# Designing a nanobody against a PTS phosphocarrier protein

The target is the phosphocarrier protein of the PTS system from Anaerostipes.

Target sequence: MQKRKIIIPNRSGIHIRTAAELANLCENFACKVKICWSGQEFDGRSIMELLHARIRQGDEIIVETDGEEEEKAADQIEECIGCWR

Starting nanobody, numbered sequentially along its chain: EVQLVESGGGVVQPGGSLRLSCAASGFTVSNSYLYWYRQAAGIERELIAAILQSDSTDYVDSVKGRFTISRDNSENTMYLQMNSLRAEDTGLYYCARFNDDSPDSEDDEGSLSWGQGTLVTVSS

Folding the sequences together gives this model.
Amino acid sequence: MQKRKIIIPNRSGIHIRTAAELANLCENFACKVKICWSGQEFDGRSIMELLHARIRQGDEIIVETDGEEEEKAADQIEECIGCWR
Amino acid sequence: EVQLVESGGGVVQPGGSLRLSCAASGFTVSNSYLYWYRQAAGIERELIAAILQSDSTDYVDSVKGRFTISRDNSENTMYLQMNSLRAEDTGLYYCARFNDDSPDSEDDEGSLSWGQGTLVTVSS
């Protein structure tokens, strides 16, 4: 299992565009992807869960990947989020 | 010129079914993130269903198990099958497509291209 702490960099945080990008990226991996925020867990493949989380700029999340290619998945997700504008 | 045209709305009794269509032009539905929103009178539009390029789907809890989003690539059309309709499902239904060039500071409505909507009325 991989755990990565990421601070959300972009002004709108997780909204319709970034939630869709993240969910679509997660479809490339066989491992489970969870987004942990404020003591709750959200499925990285679910646009609705990501949007309802209300995660905003500056919030610290933990991305957990667990399964095959979990390190590659964690690396790519961290890179994707770091490029959010 | 991206266009989205909704159709299939109408008046239906509670427990009934409707199938909405969203005819697309100026883009291909197979390569797009596509959404259905609905808007009750006096309320902001609510995202209710999404379909990703992978054909993975997601729904808001209030419609999960009753509504099915799908697409037909040969017809370049997206659909919303609505079953077990309730009075609270009454509203204008919009299909929407994600715009690649939206700035980060745009709200959800500014990030999407919209159709004009089709009215669904669920009444006894």

Every structure and binding outcome here is a computational prediction, and none comes from an assay.

## Ser54 to Tyr

Q: What happens when the binder's small Ser54, in CDR2, becomes tyrosine?

A: The modelled interaction is essentially unchanged. Serine rests against the target's Glu27, whereas the larger ring finds no lasting partner. The binder's Tyr35 picks up a contact with target Ile47, but the starting design remains the template, the best design so far and the base for the next variant.

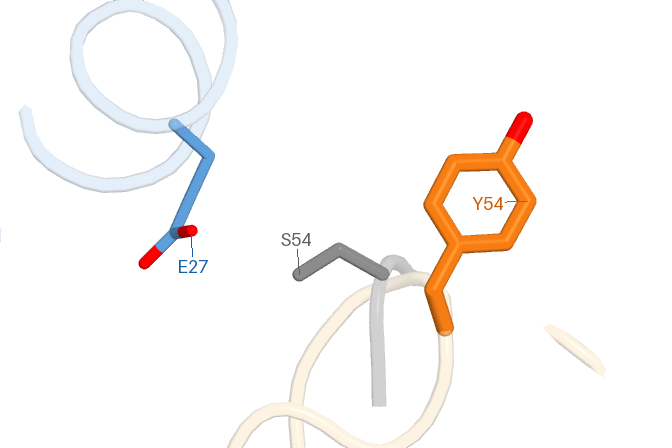
Ser54 to Tyr beside target Glu27, with the old side chain gray, the new one orange and the target blue. The close-ups each come from a single predicted structure, whose polar contacts are dashed; a bond that most other predictions lack is treated as absent in the text.

## Leu52 to Ser

Q: How does the binder respond to serine in place of Leu52 in CDR2?

A: It is predicted to bind more weakly. Leucine lies against the target's nonpolar Ala23 and Ile47, while serine only grazes target Asn24. Lost hydrophobic packing is the likely cost, despite a new contact between binder Leu112 and target Ile16. Leucine stays.

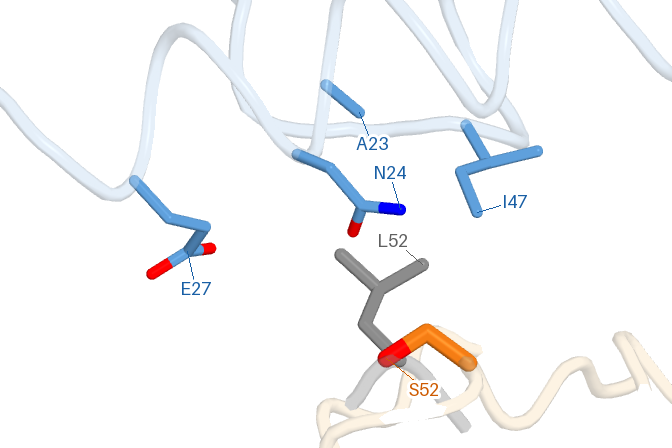
Leu52 to Ser, with target Ala23, Asn24, Glu27 and Ile47.

## Leu52 to Ala

Q: And if the binder's Leu52 becomes alanine, which is small but nonpolar?

A: This variant is also expected to be a weaker binder, so the template stands. Alanine gives up the target's Ala23 and Ile47 and merely brushes its Glu27. Being nonpolar seems insufficient without the length to reach that surface.

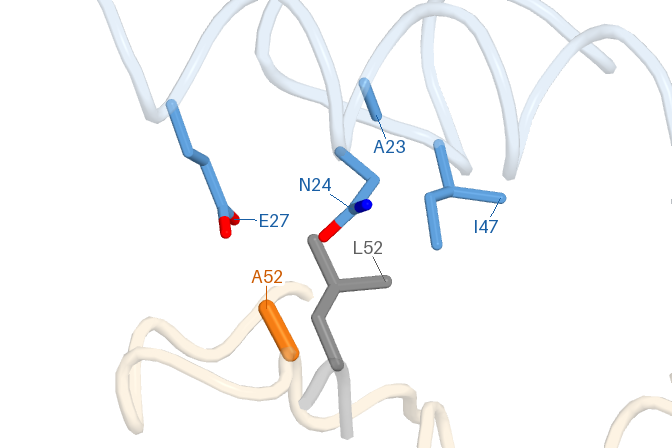
Leu52 to Ala, with target Ala23, Asn24, Glu27 and Ile47.

## Gln53 to Lys

Q: What does changing the binder's neighboring Gln53 to lysine do?

A: The modelled interaction gets stronger, and Lys53 enters the template. Both residues make only marginal contact with target Asn24, while target Ile47 trades the binder's Leu52 for its Tyr35. These contacts offer no clear explanation. One possibility is that a positive charge suits a stretch of target helix carrying Glu21 and Glu27.

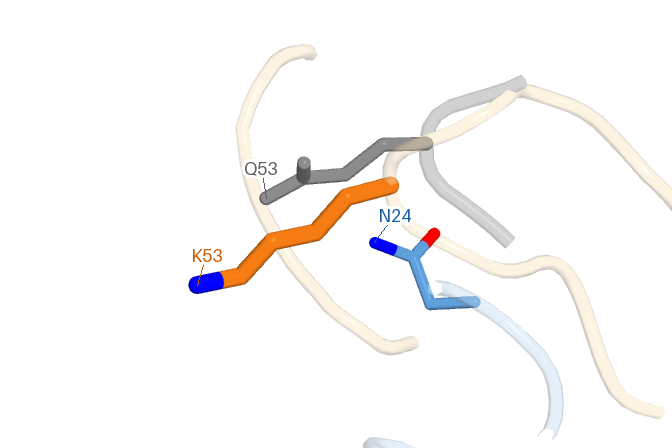
Gln53 to Lys, with target Asn24.

## Ser111 to Leu

Q: In the binder's CDR3, what follows from replacing Ser111 with leucine?

A: The variant is predicted to bind more weakly and is set aside. Serine skims the target's Ile16, and leucine skims its Arg17 instead. The added hydrophobic bulk finds no real packing, though such faint contacts do not explain the loss.

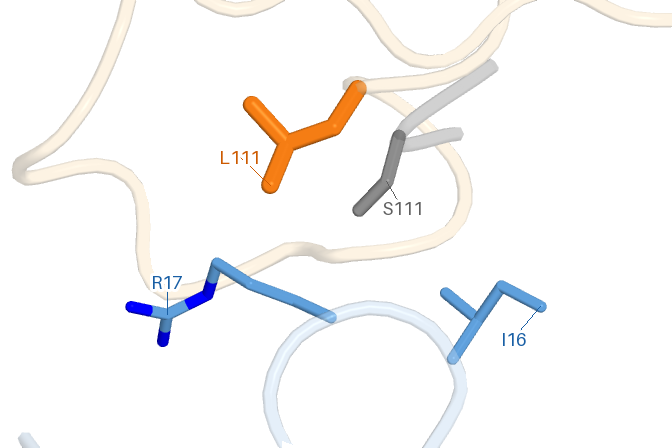
Ser111 to Leu, with target Ile16 and Arg17.

## Asp100 to Glu

Q: Suppose the binder's Asp100, in CDR3, becomes glutamate. What changes?

A: Predicted binding stays about level, and the template keeps aspartate. The substitution preserves the charge and adds a methylene group, but neither residue engages the target consistently.

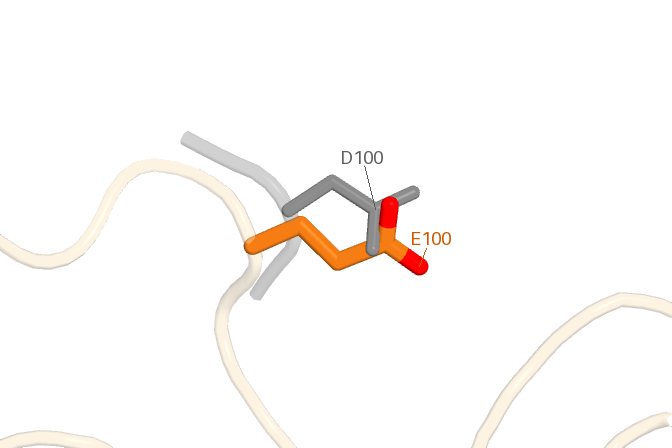
Asp100 to Glu, with no target residue near enough to draw.

## Tyr33 to Gln

Q: How does glutamine compare with the binder's Tyr33 in CDR1?

A: The modelled interaction gets weaker, so tyrosine is retained. Tyr33 sits against the target's Ala20 and Asn24 and hydrogen bonds to the latter. Glutamine offers only a hydrogen bond to the Ala20 backbone. Binder Leu52 and Ser56 also lose their packing against target Ala23 and Glu27, respectively. The ring probably supplies a broad contact with the helix that a flexible amide cannot match.

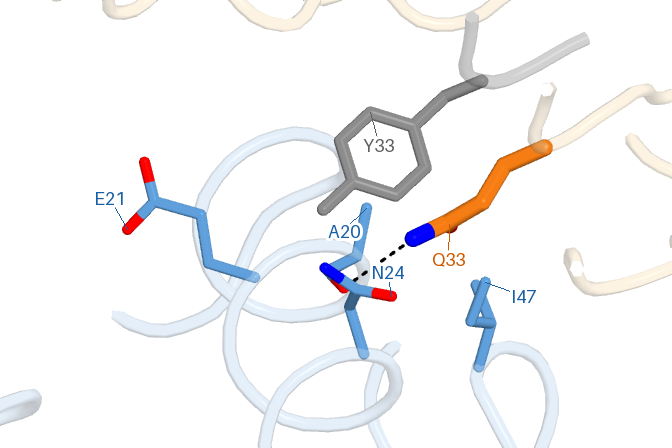
Tyr33 to Gln, with target Ala20, Glu21, Asn24 and Ile47.

## Leu52 to Tyr

Q: What if the binder's Leu52 grows into tyrosine?

A: The result is expected to be a much weaker binder, and it is dropped. In the current template, leucine nestles against target Ala23 and Asn24. Tyrosine instead meets the target's Glu27 and hydrogen bonds to its Ile47 backbone, and the nanobody shifts position. Binder Tyr33 loses target Ala20, binder Tyr35 loses target Ile16, and the hydrogen bond to Glu27 passes from binder Ser56 to Ser54. The ring appears too bulky for the original fit.

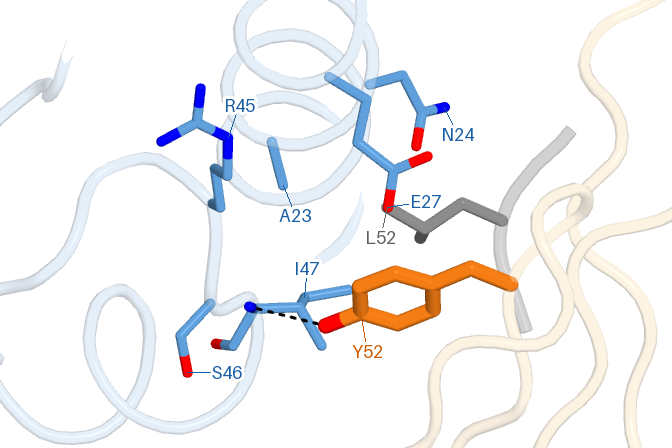
Leu52 to Tyr, with target Ala23, Asn24, Glu27, Arg45, Ser46 and Ile47.

## Ser56 to Gly

Q: What comes of removing a CDR2 side chain, by changing the binder's Ser56 to glycine?

A: This variant is predicted to bind more tightly and becomes the template, carrying Lys53 and Gly56. Serine both touches and hydrogen bonds to target Glu27, while glycine hardly reaches it, so the contacts do not account for the gain. Perhaps glycine's backbone freedom lets the loop settle more comfortably. A hydrogen bond can also be worth little when water could satisfy both partners.

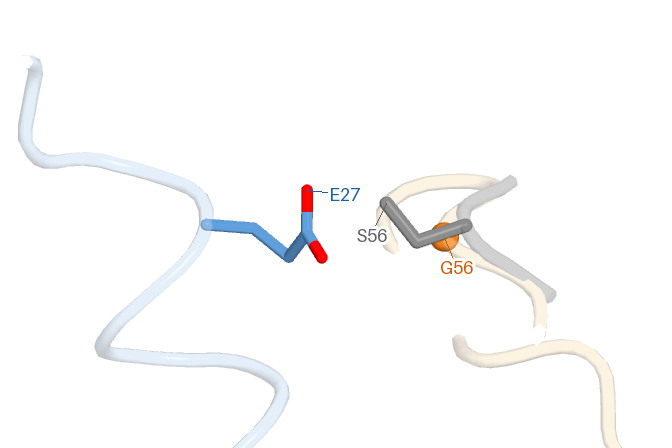
Ser56 to Gly, with target Glu27.

## Leu52 to Asn

Q: Asparagine is polar and roughly leucine's size. How does it fare in place of the binder's Leu52?

A: The modelled interaction gets much weaker, and leucine is kept. Asparagine still meets the target's Asn24 but loses its Ala23, and binder Tyr35 comes away from target Ile47. This suggests that position 52 needs nonpolar character as well as suitable size.

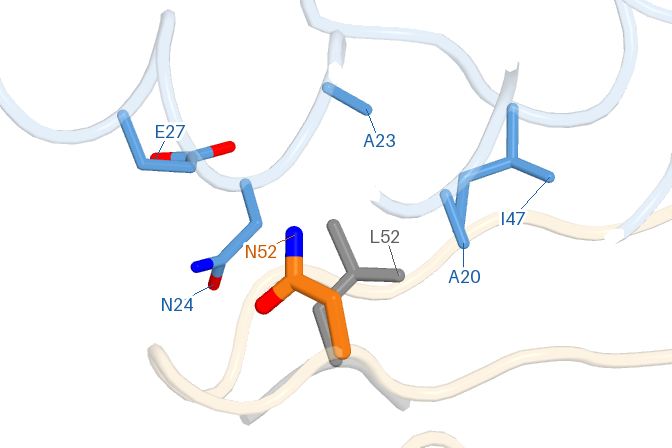
Leu52 to Asn, with target Ala20, Ala23, Asn24, Glu27 and Ile47.

## Lys53 to Leu

Q: What is the effect of exchanging the binder's Lys53 for leucine?

A: A weaker binder is expected, so lysine stays. Either residue hydrogen bonds to target Asn24 through its own backbone. In CDR3, Ser105 takes over from Asp104 in bonding to target Ser12, and Glu106 gains a salt bridge with target Arg11. Since the local bond survives, the missing positive charge is a plausible cause.

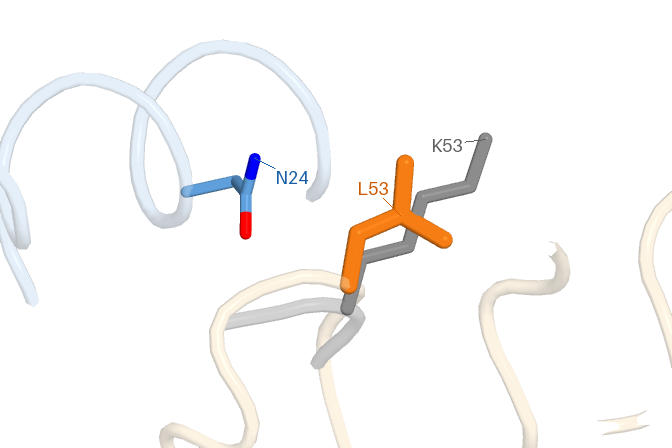
Lys53 to Leu, with target Asn24.

## Lys53 to Gln

Q: With Gly56 in place, what happens if the binder's Lys53 returns to glutamine?

A: The nanobody is predicted to bind more weakly, and the template holds. The backbone bond to target Asn24 again persists. Among other changes, binder Asp104 loses its bonds to target Ser12 and Arg17, while binder Tyr33 and Glu106 gain bonds to target Asn24 and Arg11, respectively. Lysine now outperforms both a polar and a nonpolar neutral residue, which supports a role for charge without proving it.

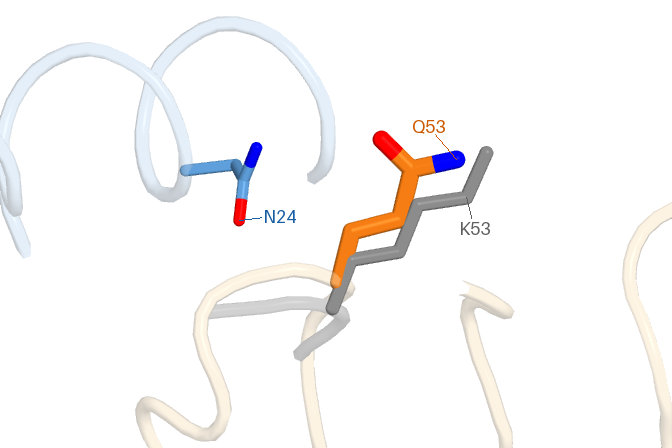
Lys53 to Gln, with target Asn24.

## Asp100 to Glu on the current template

Q: How does the binder's Asp100 to Glu substitution behave alongside Gly56?

A: The modelled interaction again holds about steady. Neither acid has a persistent partner on the target, and aspartate remains.

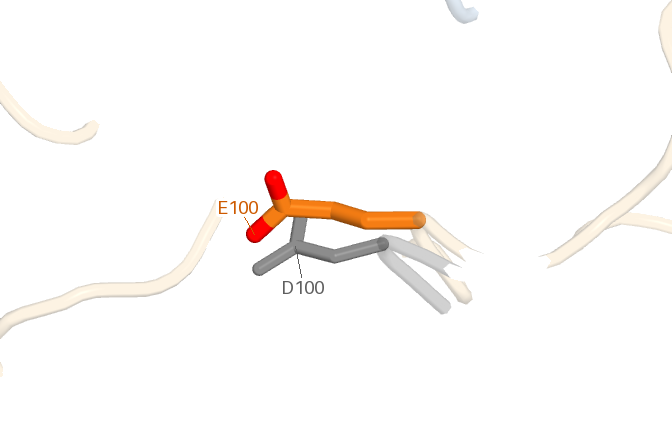
Asp100 to Glu, with no target residue within drawing distance.

## Leu52 to Arg

Q: What does a long, positive arginine do in place of the binder's Leu52?

A: The variant is predicted to bind far more weakly and is not kept. Arginine forms a salt bridge with target Glu27 and bonds to the backbone of target Arg45, but abandons leucine's packing against Ala23 and Asn24. Binder Lys53 and Asp104 lose their backbone bonds to target Asn24 and Ser12, and binder Ser54 leaves Glu27. An attractive charge pair apparently cannot repay the loss of a snug nonpolar fit.

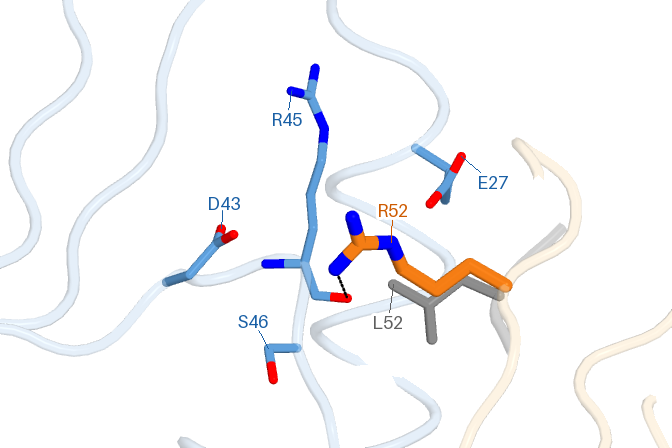
Leu52 to Arg, with the old binder overlaid on the new pose near target Glu27, Asp43, Arg45 and Ser46.

## Tyr35 to Leu

Q: In the binder's CDR1, what happens when Tyr35 becomes leucine?

A: The modelled interaction gets much weaker, so Tyr35 stays. Tyrosine spans the target's Ile16 and Ile47, whereas leucine scarcely reaches Ile16. Binder Leu52 picks up Ile47, but binder Asp104 loses contacts with target Ser12, Arg17 and Arg85. Bridging the isoleucines probably takes the reach of the aromatic side chain.

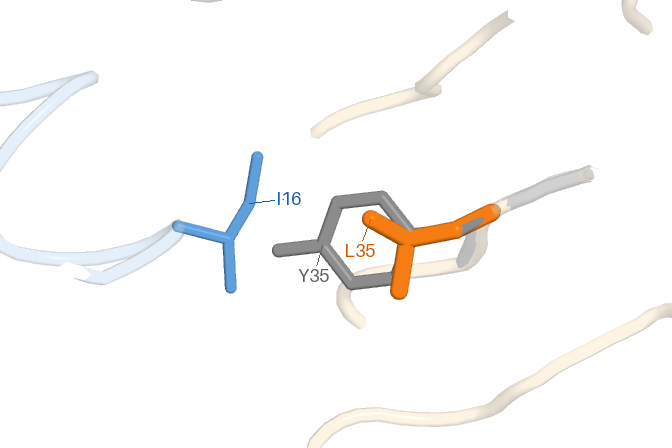
Tyr35 to Leu, with the old binder overlaid on the new pose near target Ile16.

## Ser105 to Arg

Q: How does the binder respond when Ser105, in CDR3, becomes arginine?

A: It is predicted to bind about as tightly as before, leaving the template unchanged. Serine lightly touches target Ser12, while arginine lies against target Arg85, bringing like charges together. Binder Asp104 loses contacts with target Ser12, Arg17 and Arg85, but binder Ala50 meets target Ile47 and binder Glu106 pairs with target Arg11. The gains and losses may roughly cancel.

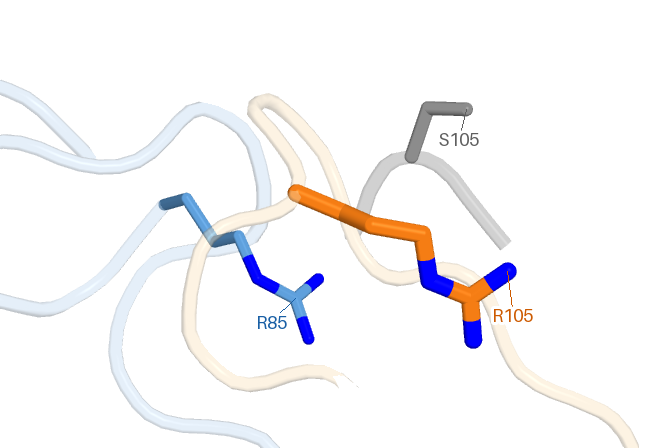
Ser105 to Arg, with the old binder overlaid on the new pose near target Arg85.

## Asp104 to Arg

Q: What follows from reversing a CDR3 charge, changing the binder's Asp104 to arginine?

A: Expected binding strength is about the same, and aspartate is retained. Asp104 makes a backbone hydrogen bond to the target's Ser12, a salt bridge with its Arg17 and contact with its Arg85. Arginine keeps only a glancing touch on Arg85. Meanwhile, binder Val60 meets target Met48, and binder Asp108 swaps its bond to the target's Ile16 backbone for contact with His15 and Arg17. This loop seems able to compensate for a lost salt bridge.

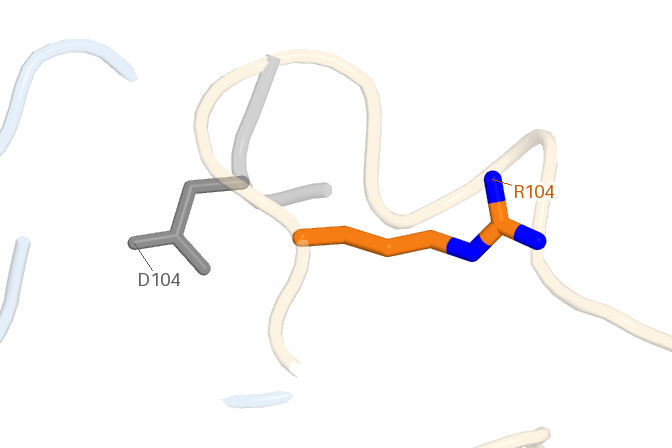
Asp104 to Arg, with the old binder overlaid on the new pose and no target residue near enough to draw.

## Phe98 to Leu

Q: What happens when the binder's aromatic Phe98, in CDR3, becomes leucine?

A: The variant is expected to be a stronger binder and becomes the template. Phenylalanine touches target Ile16 and Arg17, while leucine keeps only Arg17. That arginine loses its salbridge partner, binder Asp104, but gains hydrogen bonds with the binder's Ser102 and Asn99 backbone. Binder Tyr33 also regains its bond to target Asn24. The smaller side chain may give the loop room to close around Arg17.

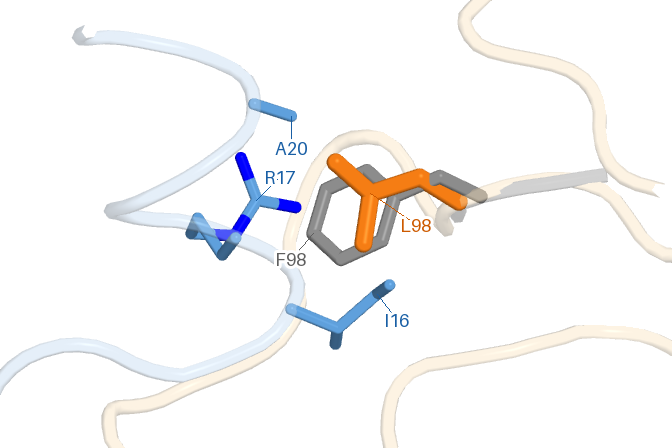
Phe98 to Leu, with target Ile16, Arg17 and Ala20.

## Gln53 to Lys, Ser56 to Gly and Phe98 to Leu together

The best design carries these three substitutions and is predicted to bind far more tightly than the starting nanobody, with a confidently modelled interface.

Final sequence: EVQLVESGGGVVQPGGSLRLSCAASGFTVSNSYLYWYRQAAGIERELIAAILKSDGTDYVDSVKGRFTISRDNSENTMYLQMNSLRAEDTGLYYCARLNDDSPDSEDDEGSLSWGQGTLVTVSS

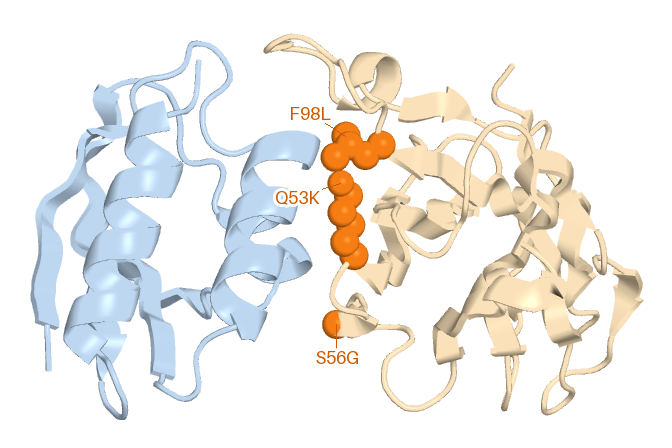
The final complex, with the target pale blue, the binder pale orange and side chains that differ from the start as orange spheres.

## What this target wants from a binder

The predictions favor a closely fitted core, with binder Tyr33 against target Ala20 and Asn24, binder Tyr35 across target Ile16 and Ile47, and a medium-sized nonpolar leucine at binder position 52 against target Ala23 and Asn24. Around it, they prefer lysine at binder position 53, glycine at 56 and leucine at 98, plausibly for charge, flexibility and room, respectively.

The modelled interface also includes binder Leu47 against target Met48, binder Asp58 bonding to target Ser46 and the adjoining backbone, and binder Asp108 bonding to the backbone of target Ile16. No variant tests these positions. The substitutions tried at binder positions 54, 100, 104 and 105 make little predicted difference.

The predictions argue against shrinking the binder's Leu52 or making it polar, aromatic or charged, giving up either CDR1 tyrosine, neutralizing Lys53, or placing leucine at 111. Above all, they favor preserving the core's packing over trading it for a new hydrogen bond or salt bridge.